# Mutating a minibinder against GlpE

The target is the thiosulfate sulfurtransferase GlpE from Rhodobacterales.

Target sequence: MTRQRNFPTRRMVLFGGAAALATGVYWWRATPPHYGGAKLTVTQAHEAAAQGDVVLVDIRTPREWMATGVPSGAHPIDMRRDDFLTALAQVAGADKTRPIAVICARGVRSARLSRALTEAGFSNIVDVPEGMLGSAAGPGWLKTGLPVTQVEGGSG

Starting binder sequence: EPIEPTEEEIQWAIQQGDPDEERMILREGSPESRRRYRRLKRRRYRRYGPPTEEAIDEYYARLA

Computed backbone of the complex, before any changes:
């Protein structure tokens, strides 16, 4: 076991690299974008949500919720909604210091949204960079075996 | 069972560079939907380039 599935970087090791570094369409686990705020593993997010220490929000699309279920204890809110902040306030309240953890499929959307929410004055946004499906940060909610709740239709 | 992407999903994936929407379309879409997506993306990126980080950041700022 020697191969790492890290980063299709522009730095290629031509004199020692495997040809696989440069070939084909590859579906590398997404390396989540940088987020300088707090992060939780999926196990930590599950425990914190169960204890009421964070409001866990699944920001994916209704199709994604239907395919996998949502994390148990999470509020599914499609981040693309024009009224996303209103929907968020309904589950987390108006207090921008309330800990809110965001999770998406592989940590890309959640990292970007976490940064944007922090820029907008939220002081306690927590990213879950493993996502539902896994990323470079870890195996993700589903592979870790954490519980999901099924949702009806495309509400969120 | 093939998933037919909505116009919004296609536009999101192409214009915002959203890897999760692209992955959904390419893995679960019908052959026709996948070909349409690739053609539209190629045409848009050839004309305008891929979305810049600034454009992506602007989109997320509007959400927040």
């Amino acid at each position: 076991m020697t191969r790492q599935r890290n980063f299709p970087t522009r730095r290629m090791v031509l004199f020692g690299g495997a040809a696989a570094l440069a070939t084909g369409v590859y579906w590398w686990r997404a390396t989540p974008p940088h987020y300088g705020g707090a992060k939780l593993t999926v196990t930590q997010a599950h425990e914190a949500a169960a204890q009421g220490d964070v409001v866990l929000v699944d920001i994916r699309t209704p199709r994604e919720w239907m395919a996998t279920g949502v994390p148990s204890g999470a509020h599914p809110i499609d981040m693309r909604r024009d009224d996303f902040l209103t929907a968020l306030a309904q589950v987390a309240g108006a207090d921008k210091t309330r800990p809110i953890a965001v999770i998406c499929a592989r940590g890309v959307r959640s990292a970007r949204l976490s940064r944007a929410l922090t820029e907008a004055g939220f002081s306690n946004i927590v990213d879950v960079p493993e996502g539902m499906l896994g990323s470079a940060a870890g195996p993700g909610w589903l592979k870790t075996g954490l519980p999901v709740t099924q949702v009806e239709g495309g509400s969120g | 069972e093939p998933i037919e992407p909505t116009e919004e999903e296609i536009q999101w994936a192409i214009q915002q560079g959203d890897p999760d929407e692209e992955r959904m379309i390419l893995r679960e879409g019908s052959p026709e939907s996948r070909r349409r997506y690739r053609r539209l993306k190629r045409r848009r990126y050839r004309r305008y380039g891929p979305p810049t980080e600034e454009a992506i950041d602007e989109y997320y700022a509007r959400l927040a």

All structures and binding effects described here are predicted by computation, not measured in a laboratory.

## Step 1: R23E and Y60H

With R23E and Y60H, the binder is predicted to grip the target worse than the starting design, which remains the current lead. In binder helix 2, R23 sits near the target's R106, so reversing its charge looks helpful. In helix 4, however, Y60 rests against target M79, R112 and L113, and a smaller, more polar histidine may cover them poorly. The variant has no reliable pose to test that reading.

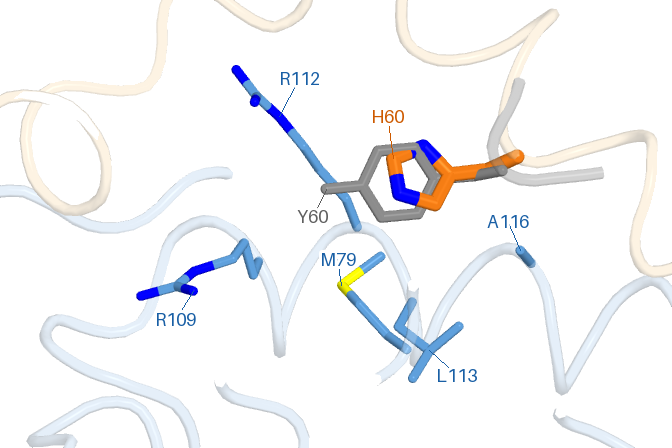
Y60H beside target M79, R112 and L113, with the old side chain gray, the new one orange and target residues blue. Throughout, dashed lines are the polar contacts of just the one model drawn; only those that persist from model to model count as bonds in the text.

## Step 2: E9W and E21N

Carrying E9W and E21N, the binder is severely impaired in predicted binding relative to the current lead. E9, in helix 1, forms a salt bridge with target R63, and E21, in helix 2, forms one with target R80. The variant cannot be placed with confidence, but removing two negative charges that face arginines is a plausible cause.

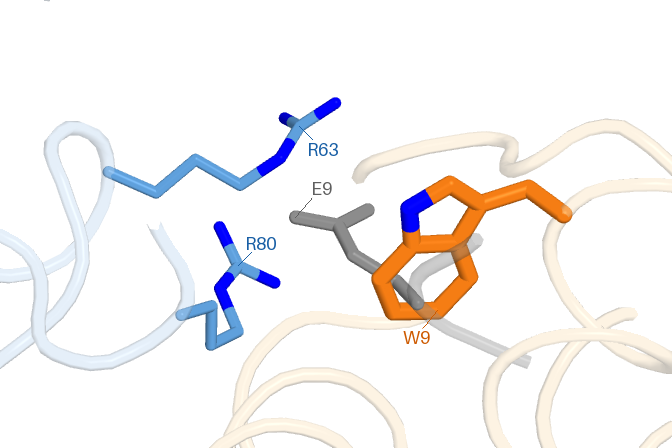
E9W, laid onto the lead's pose, near target R63 and R80.

## Step 3: E9R and I56N

In silico, the affinity of the E9R and I56N variant declines sharply from the lead's. Arginine at position 9 would confront target R63 with a like charge, while polar asparagine would weaken the packing of I56, in helix 4, against target R112. The pose is uncertain, and either mutation could be responsible.

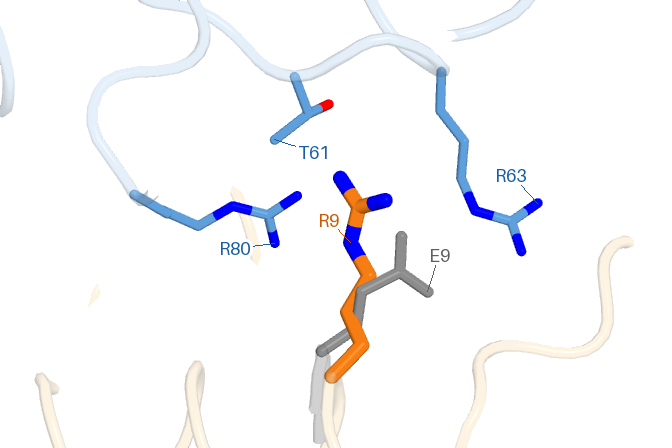
E9R, overlaid on the lead's pose, with target T61, R63 and R80.

## Step 4: Q16R and D18L

Introduced into the binder, Q16R and D18L leave its predicted affinity badly compromised. In the lead, Q16 of helix 1 grazes target R112, and loop residue D18 lies against target R109. No dependable pose emerges, but both mutations make the binder more positive, which probably suits these arginines poorly.

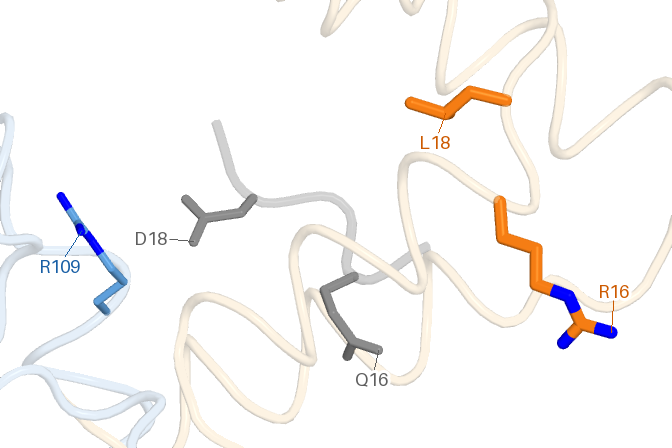
Q16R and D18L, laid onto the lead's pose, near target R109.

## Step 5: P5F and D57R

The variant with P5F and D57R is predicted to be affinity-enhancing, and it becomes the current lead. D57, in helix 4, pairs with target R115. Its replacement lies along R115 despite their like charges and makes a salt bridge with target E119. Arginine's long side chain can offer both packing and a new partner, which may outweigh the repulsion.

In the binder's opening loop, F5 brushes target R63, where proline has no steady contact. Elsewhere, binder Q16 gains a backbone hydrogen bond to target R112, and binder E21 a salt bridge with target R109. Neither mutation can be credited alone.

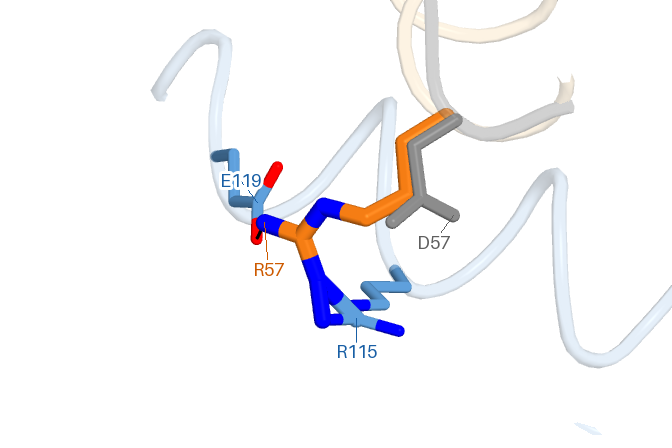
D57R with target R115 and E119.

## Step 6: I3P and E4D

With I3P and E4D, the binder is expected to grip about as well as the lead, and neither mutation is kept. Proline gives up most of I3's contact with target R63, while position 4 goes from a glancing contact to a backbone hydrogen bond with that arginine. The two loop changes may offset each other.

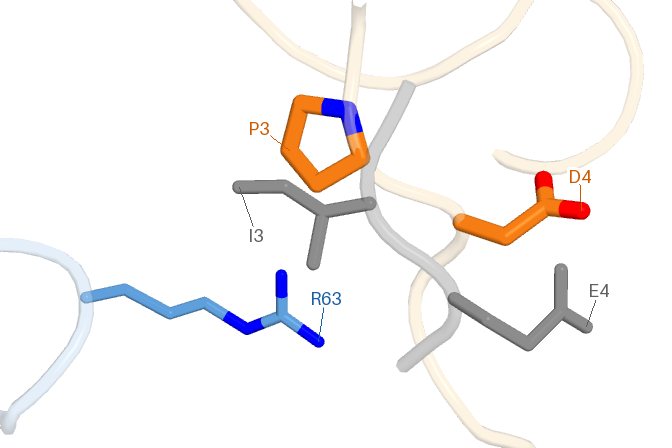
I3P and E4D beside target R63.

## Step 7: D20G, R23V and I56V

Carrying D20G, R23V and I56V, the binder is impaired in modelled binding relative to the lead. D20, in helix 2, nestles against target A105 and R106, holding the latter by a salt bridge and a hydrogen bond to its backbone. Glycine keeps only faint contacts. V23 removes a like charge near target R106 but hardly reaches it, and V56 still meets target R112. Losing D20's interactions may contribute, though three simultaneous mutations obscure the cause.

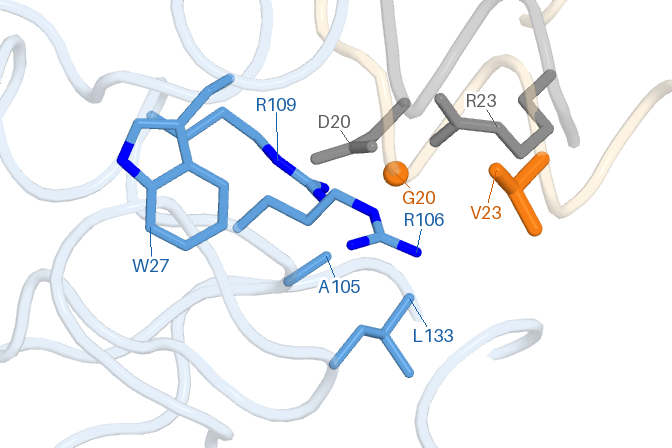
D20G and R23V near target A105, R106 and R109.

## Step 8: E9R, Y59E and A64L

In silico, affinity with E9R, Y59E and A64L falls far below the lead's. E9R again removes the acidic partner of target R63. Y59, in helix 4, only skims target M79 and R80, whereas the terminal A64 fits against target A116 and L117, where leucine might be too bulky. Without a trustworthy pose, that crowding remains conjecture.

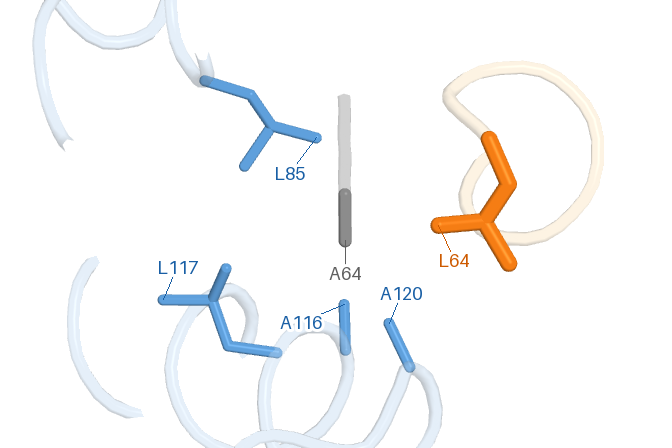
A64L, placed on the lead's pose, among target L85, A116, L117 and A120.

## Step 9: F5Y, E9D and Y60L

Introduced together, F5Y, E9D and Y60L severely compromise computed affinity compared with the lead. F5 has little target contact to lose. Aspartate keeps E9's charge but may fall short of target R63, and leucine lacks the broad ring that Y60 lays on target M79, R112 and L113. The variant's placement is too uncertain to distinguish these explanations.

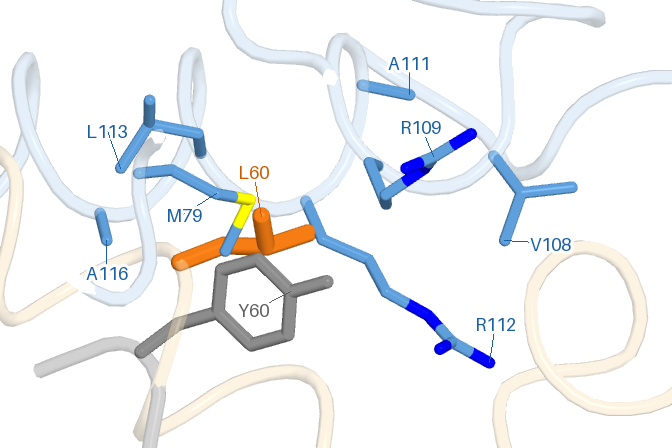
Y60L, laid onto the lead's pose, near target M79, R112 and L113.

## Step 10: F5D and L63Y

The F5D and L63Y variant is classed as affinity-lowering in the predictions. Locally, both mutations look attractive. D5 forms a salt bridge with target R63. In helix 4, Y63 keeps leucine's contacts with target M79 and L113, adds target F84 and A116, and hydrogen-bonds to the M79 backbone.

The cost may lie elsewhere. Binder E9 switches from target R63 to R80, binder D20 loses its hydrogen bond to target R106, and binder R57 stops packing against target R115. New contacts have to be weighed against those they displace.

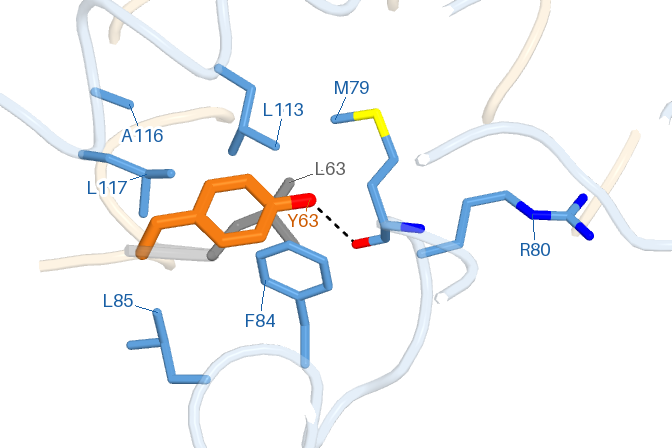
L63Y among target M79, F84, L113 and A116.

## Step 11: R23L and A61I

With R23L and A61I, the binder's predicted grip is far worse than the lead's. Leucine removes the positive charge near target R106, and isoleucine adds a branched side chain in helix 4, where A61 just reaches target A116. No convincing pose results, and these modest contacts do not explain so large a loss.

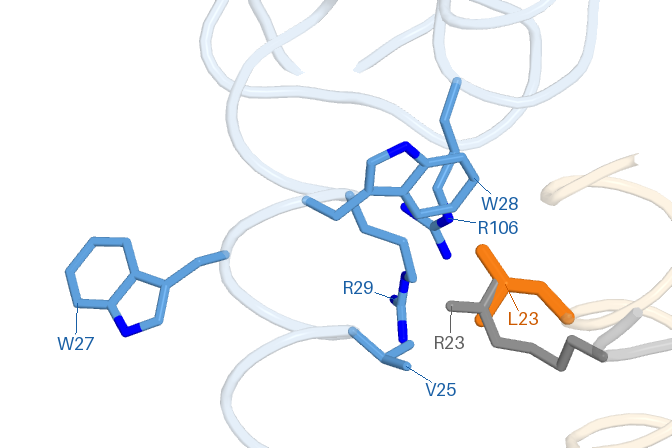
R23L near target W27, W28 and R106.

## Step 12: E9R and A61Y

Carrying E9R and A61Y, the binder is greatly impaired in computed binding relative to the lead. Tyrosine may crowd target A116, while R9 would replace attraction to target R63 with repulsion. The pose is unresolved, but E9R has now fared badly with several different companions, which casts suspicion on it.

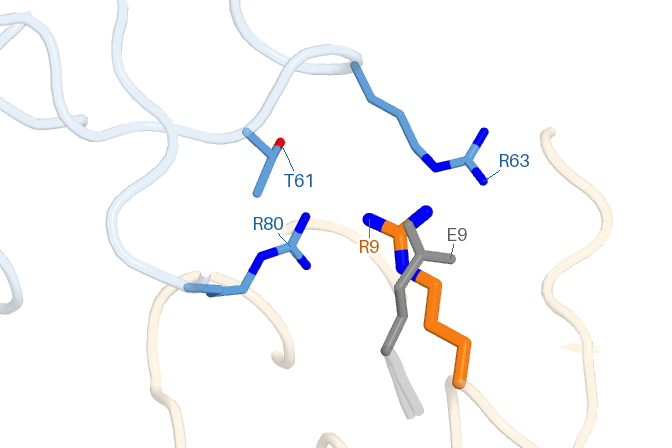
E9R, superimposed on the lead's pose, beside target T61, R63 and R80.

## Step 13: I3W and Y60F

In silico, the I3W and Y60F variant's affinity declines relative to the lead. W3 still leans on target R63, and F60 still covers target M79, R112 and L113. Yet binder R57 loses both its packing with target R115 and its salt bridge with target E119. The missing hydroxyl or the bulkier loop may subtly alter how helix 4 sits.

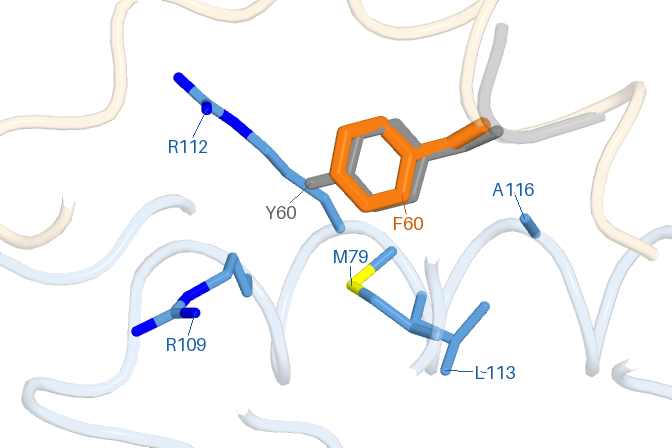
Y60F with target M79, R112 and L113.

## Step 14: I3M, E21K and L63Q

Introduced into the lead, I3M, E21K and L63Q give a heavily compromised predicted affinity. Lysine would turn E21's salt bridge with target R109 into repulsion. Glutamine puts a polar group where L63 meets the target's hydrophobic M79 and L113, and methionine alters the loop's contact with target R63. With no clear pose, their shares of the loss are unknown.

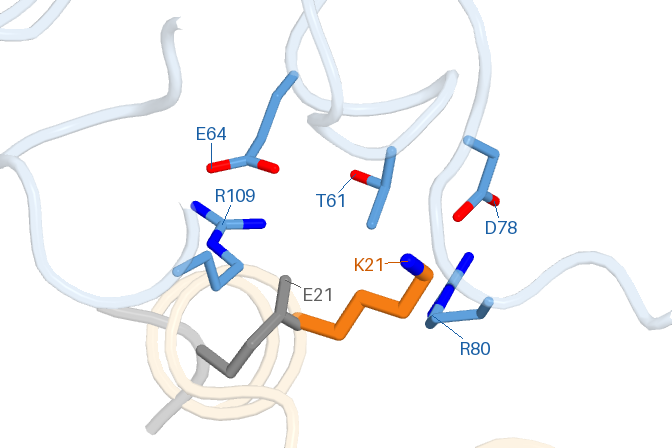
E21K, laid onto the lead's pose, near target E64, R80 and R109.

## Step 15: D18Y and E21Q

The variant with D18Y and E21Q is predicted to be strongly affinity-lowering. In the current lead, both acids form salt bridges with target R109, although E21 also lies near the like-charged target E64. The variant has no well-defined pose, but neutralizing both acids at once may leave R109 poorly held.

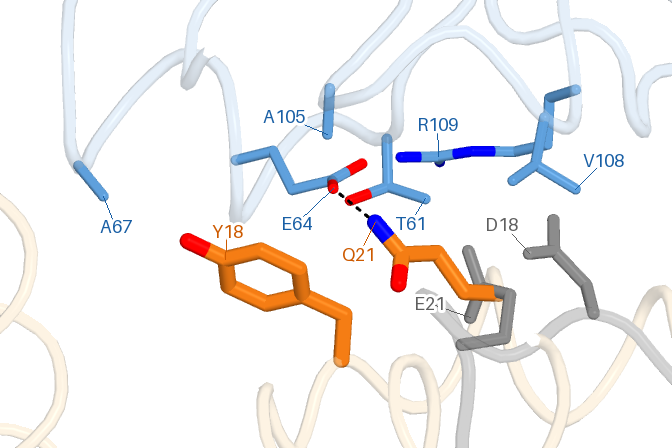
E21Q and D18Y near target E64, V108 and R109.

## Step 16: D20G and M24L

With D20G and M24L, the binder is predicted to grip better, and it becomes the current lead. Glycine again gives up D20's bonds to target R106. In helix 2, L24 lies against target R63 as well as the E64 that methionine contacts. Binder E9 gains packing against target R63 and binder P19 against target R106, while binder E21 loses its salt bridge with target R109 and binder D18 nears the like-charged target E64.

Better packing may outweigh these electrostatic costs. D20G also appears in the weaker variant of step 7, so its companions seem to matter.

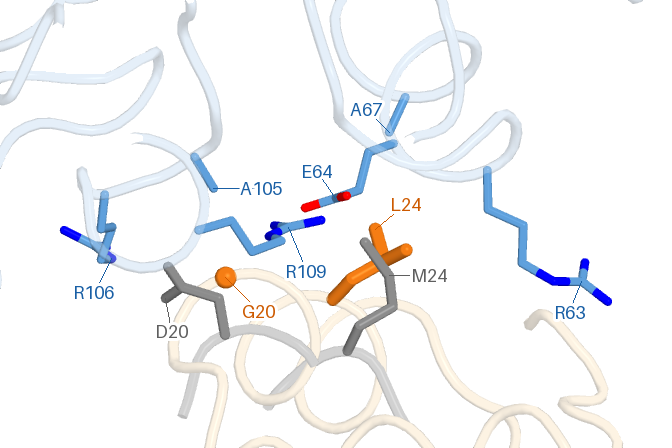
D20G and M24L with target R63, E64, A105 and R106.

## Step 17: G20D, E21M and L24S

Carrying G20D, E21M and L24S, the binder is improved in predicted binding over the current lead and replaces it. The restored D20 fits against target A105, R106 and V108, forms salt bridges with target R106 and R109, and hydrogen-bonds to the R106 backbone. M21 removes the like charge near target E64 and rests on target R109. S24 trades leucine's packing for a hydrogen bond to target R106.

Elsewhere, binder I3 reaches target A67 and binder E9 hydrogen-bonds to target T61, while binder F5 and D18 lose contacts. Helix 2 appears better matched to the target's arginines, though no mutation is tested separately.

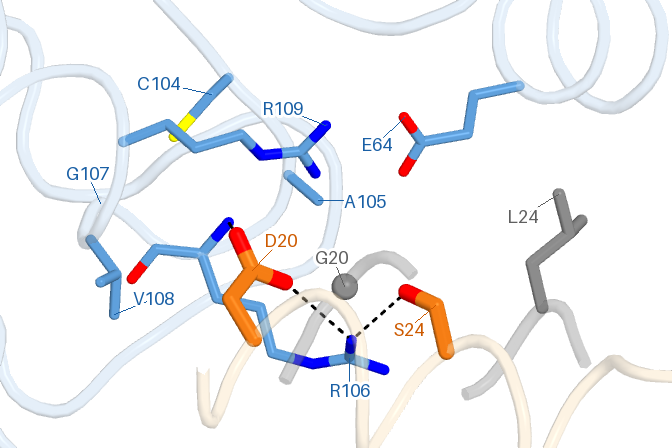
G20D and L24S beside target A105, R106, V108 and R109.

## The resulting design

The step 17 variant is the best overall, with far better predicted binding than the start. It differs from the starting binder by P5F, E21M, M24S and D57R, and its interface is modelled with confidence.

Final binder sequence: EPIEFTEEEIQWAIQQGDPDMERSILREGSPESRRRYRRLKRRRYRRYGPPTEEAIREYYARLA

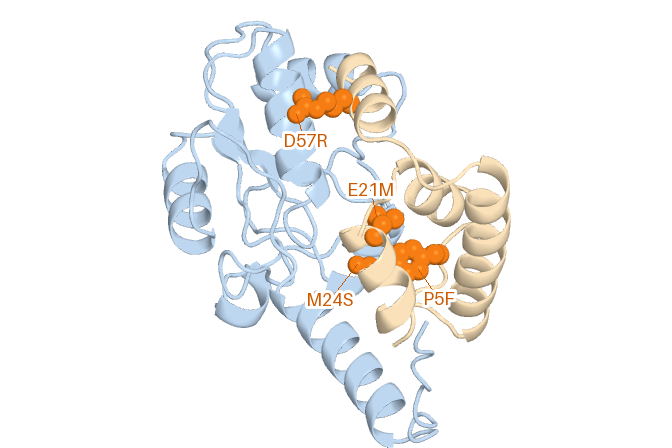
The whole final complex, with the target pale blue, the binder pale orange and side chains that differ from the start as orange spheres.

## What this target wants from a binder

The predictions favor precisely placed acids against this arginine-rich surface, supported by packing along the arginine side chains. In helix 1, they favor glutamate at position 9, beside target T61 and R63. In helix 2, the best combination is aspartate at 20 for target R106 and R109, flexible, nonpolar methionine at 21, and a small hydrogen-bonding serine at 24.

At the binder's far end, they favor tyrosine at 60 over target M79, R112 and L113, a hydrophobic residue at 56, arginine at 57 within reach of target E119, and a small alanine at 64. Binder I3, T6, W12 and P19 add packing, though the last three are never varied, and Q16 adds a backbone hydrogen bond.

The predictions argue against replacing binder E9 or Y60, making D18 or R23 hydrophobic, adding positive charge at 16 or 21, placing an amide at 21, or enlarging A61. Because every step combines mutations, these are preferences inferred from groups of changes, and they may shift with the neighboring residues.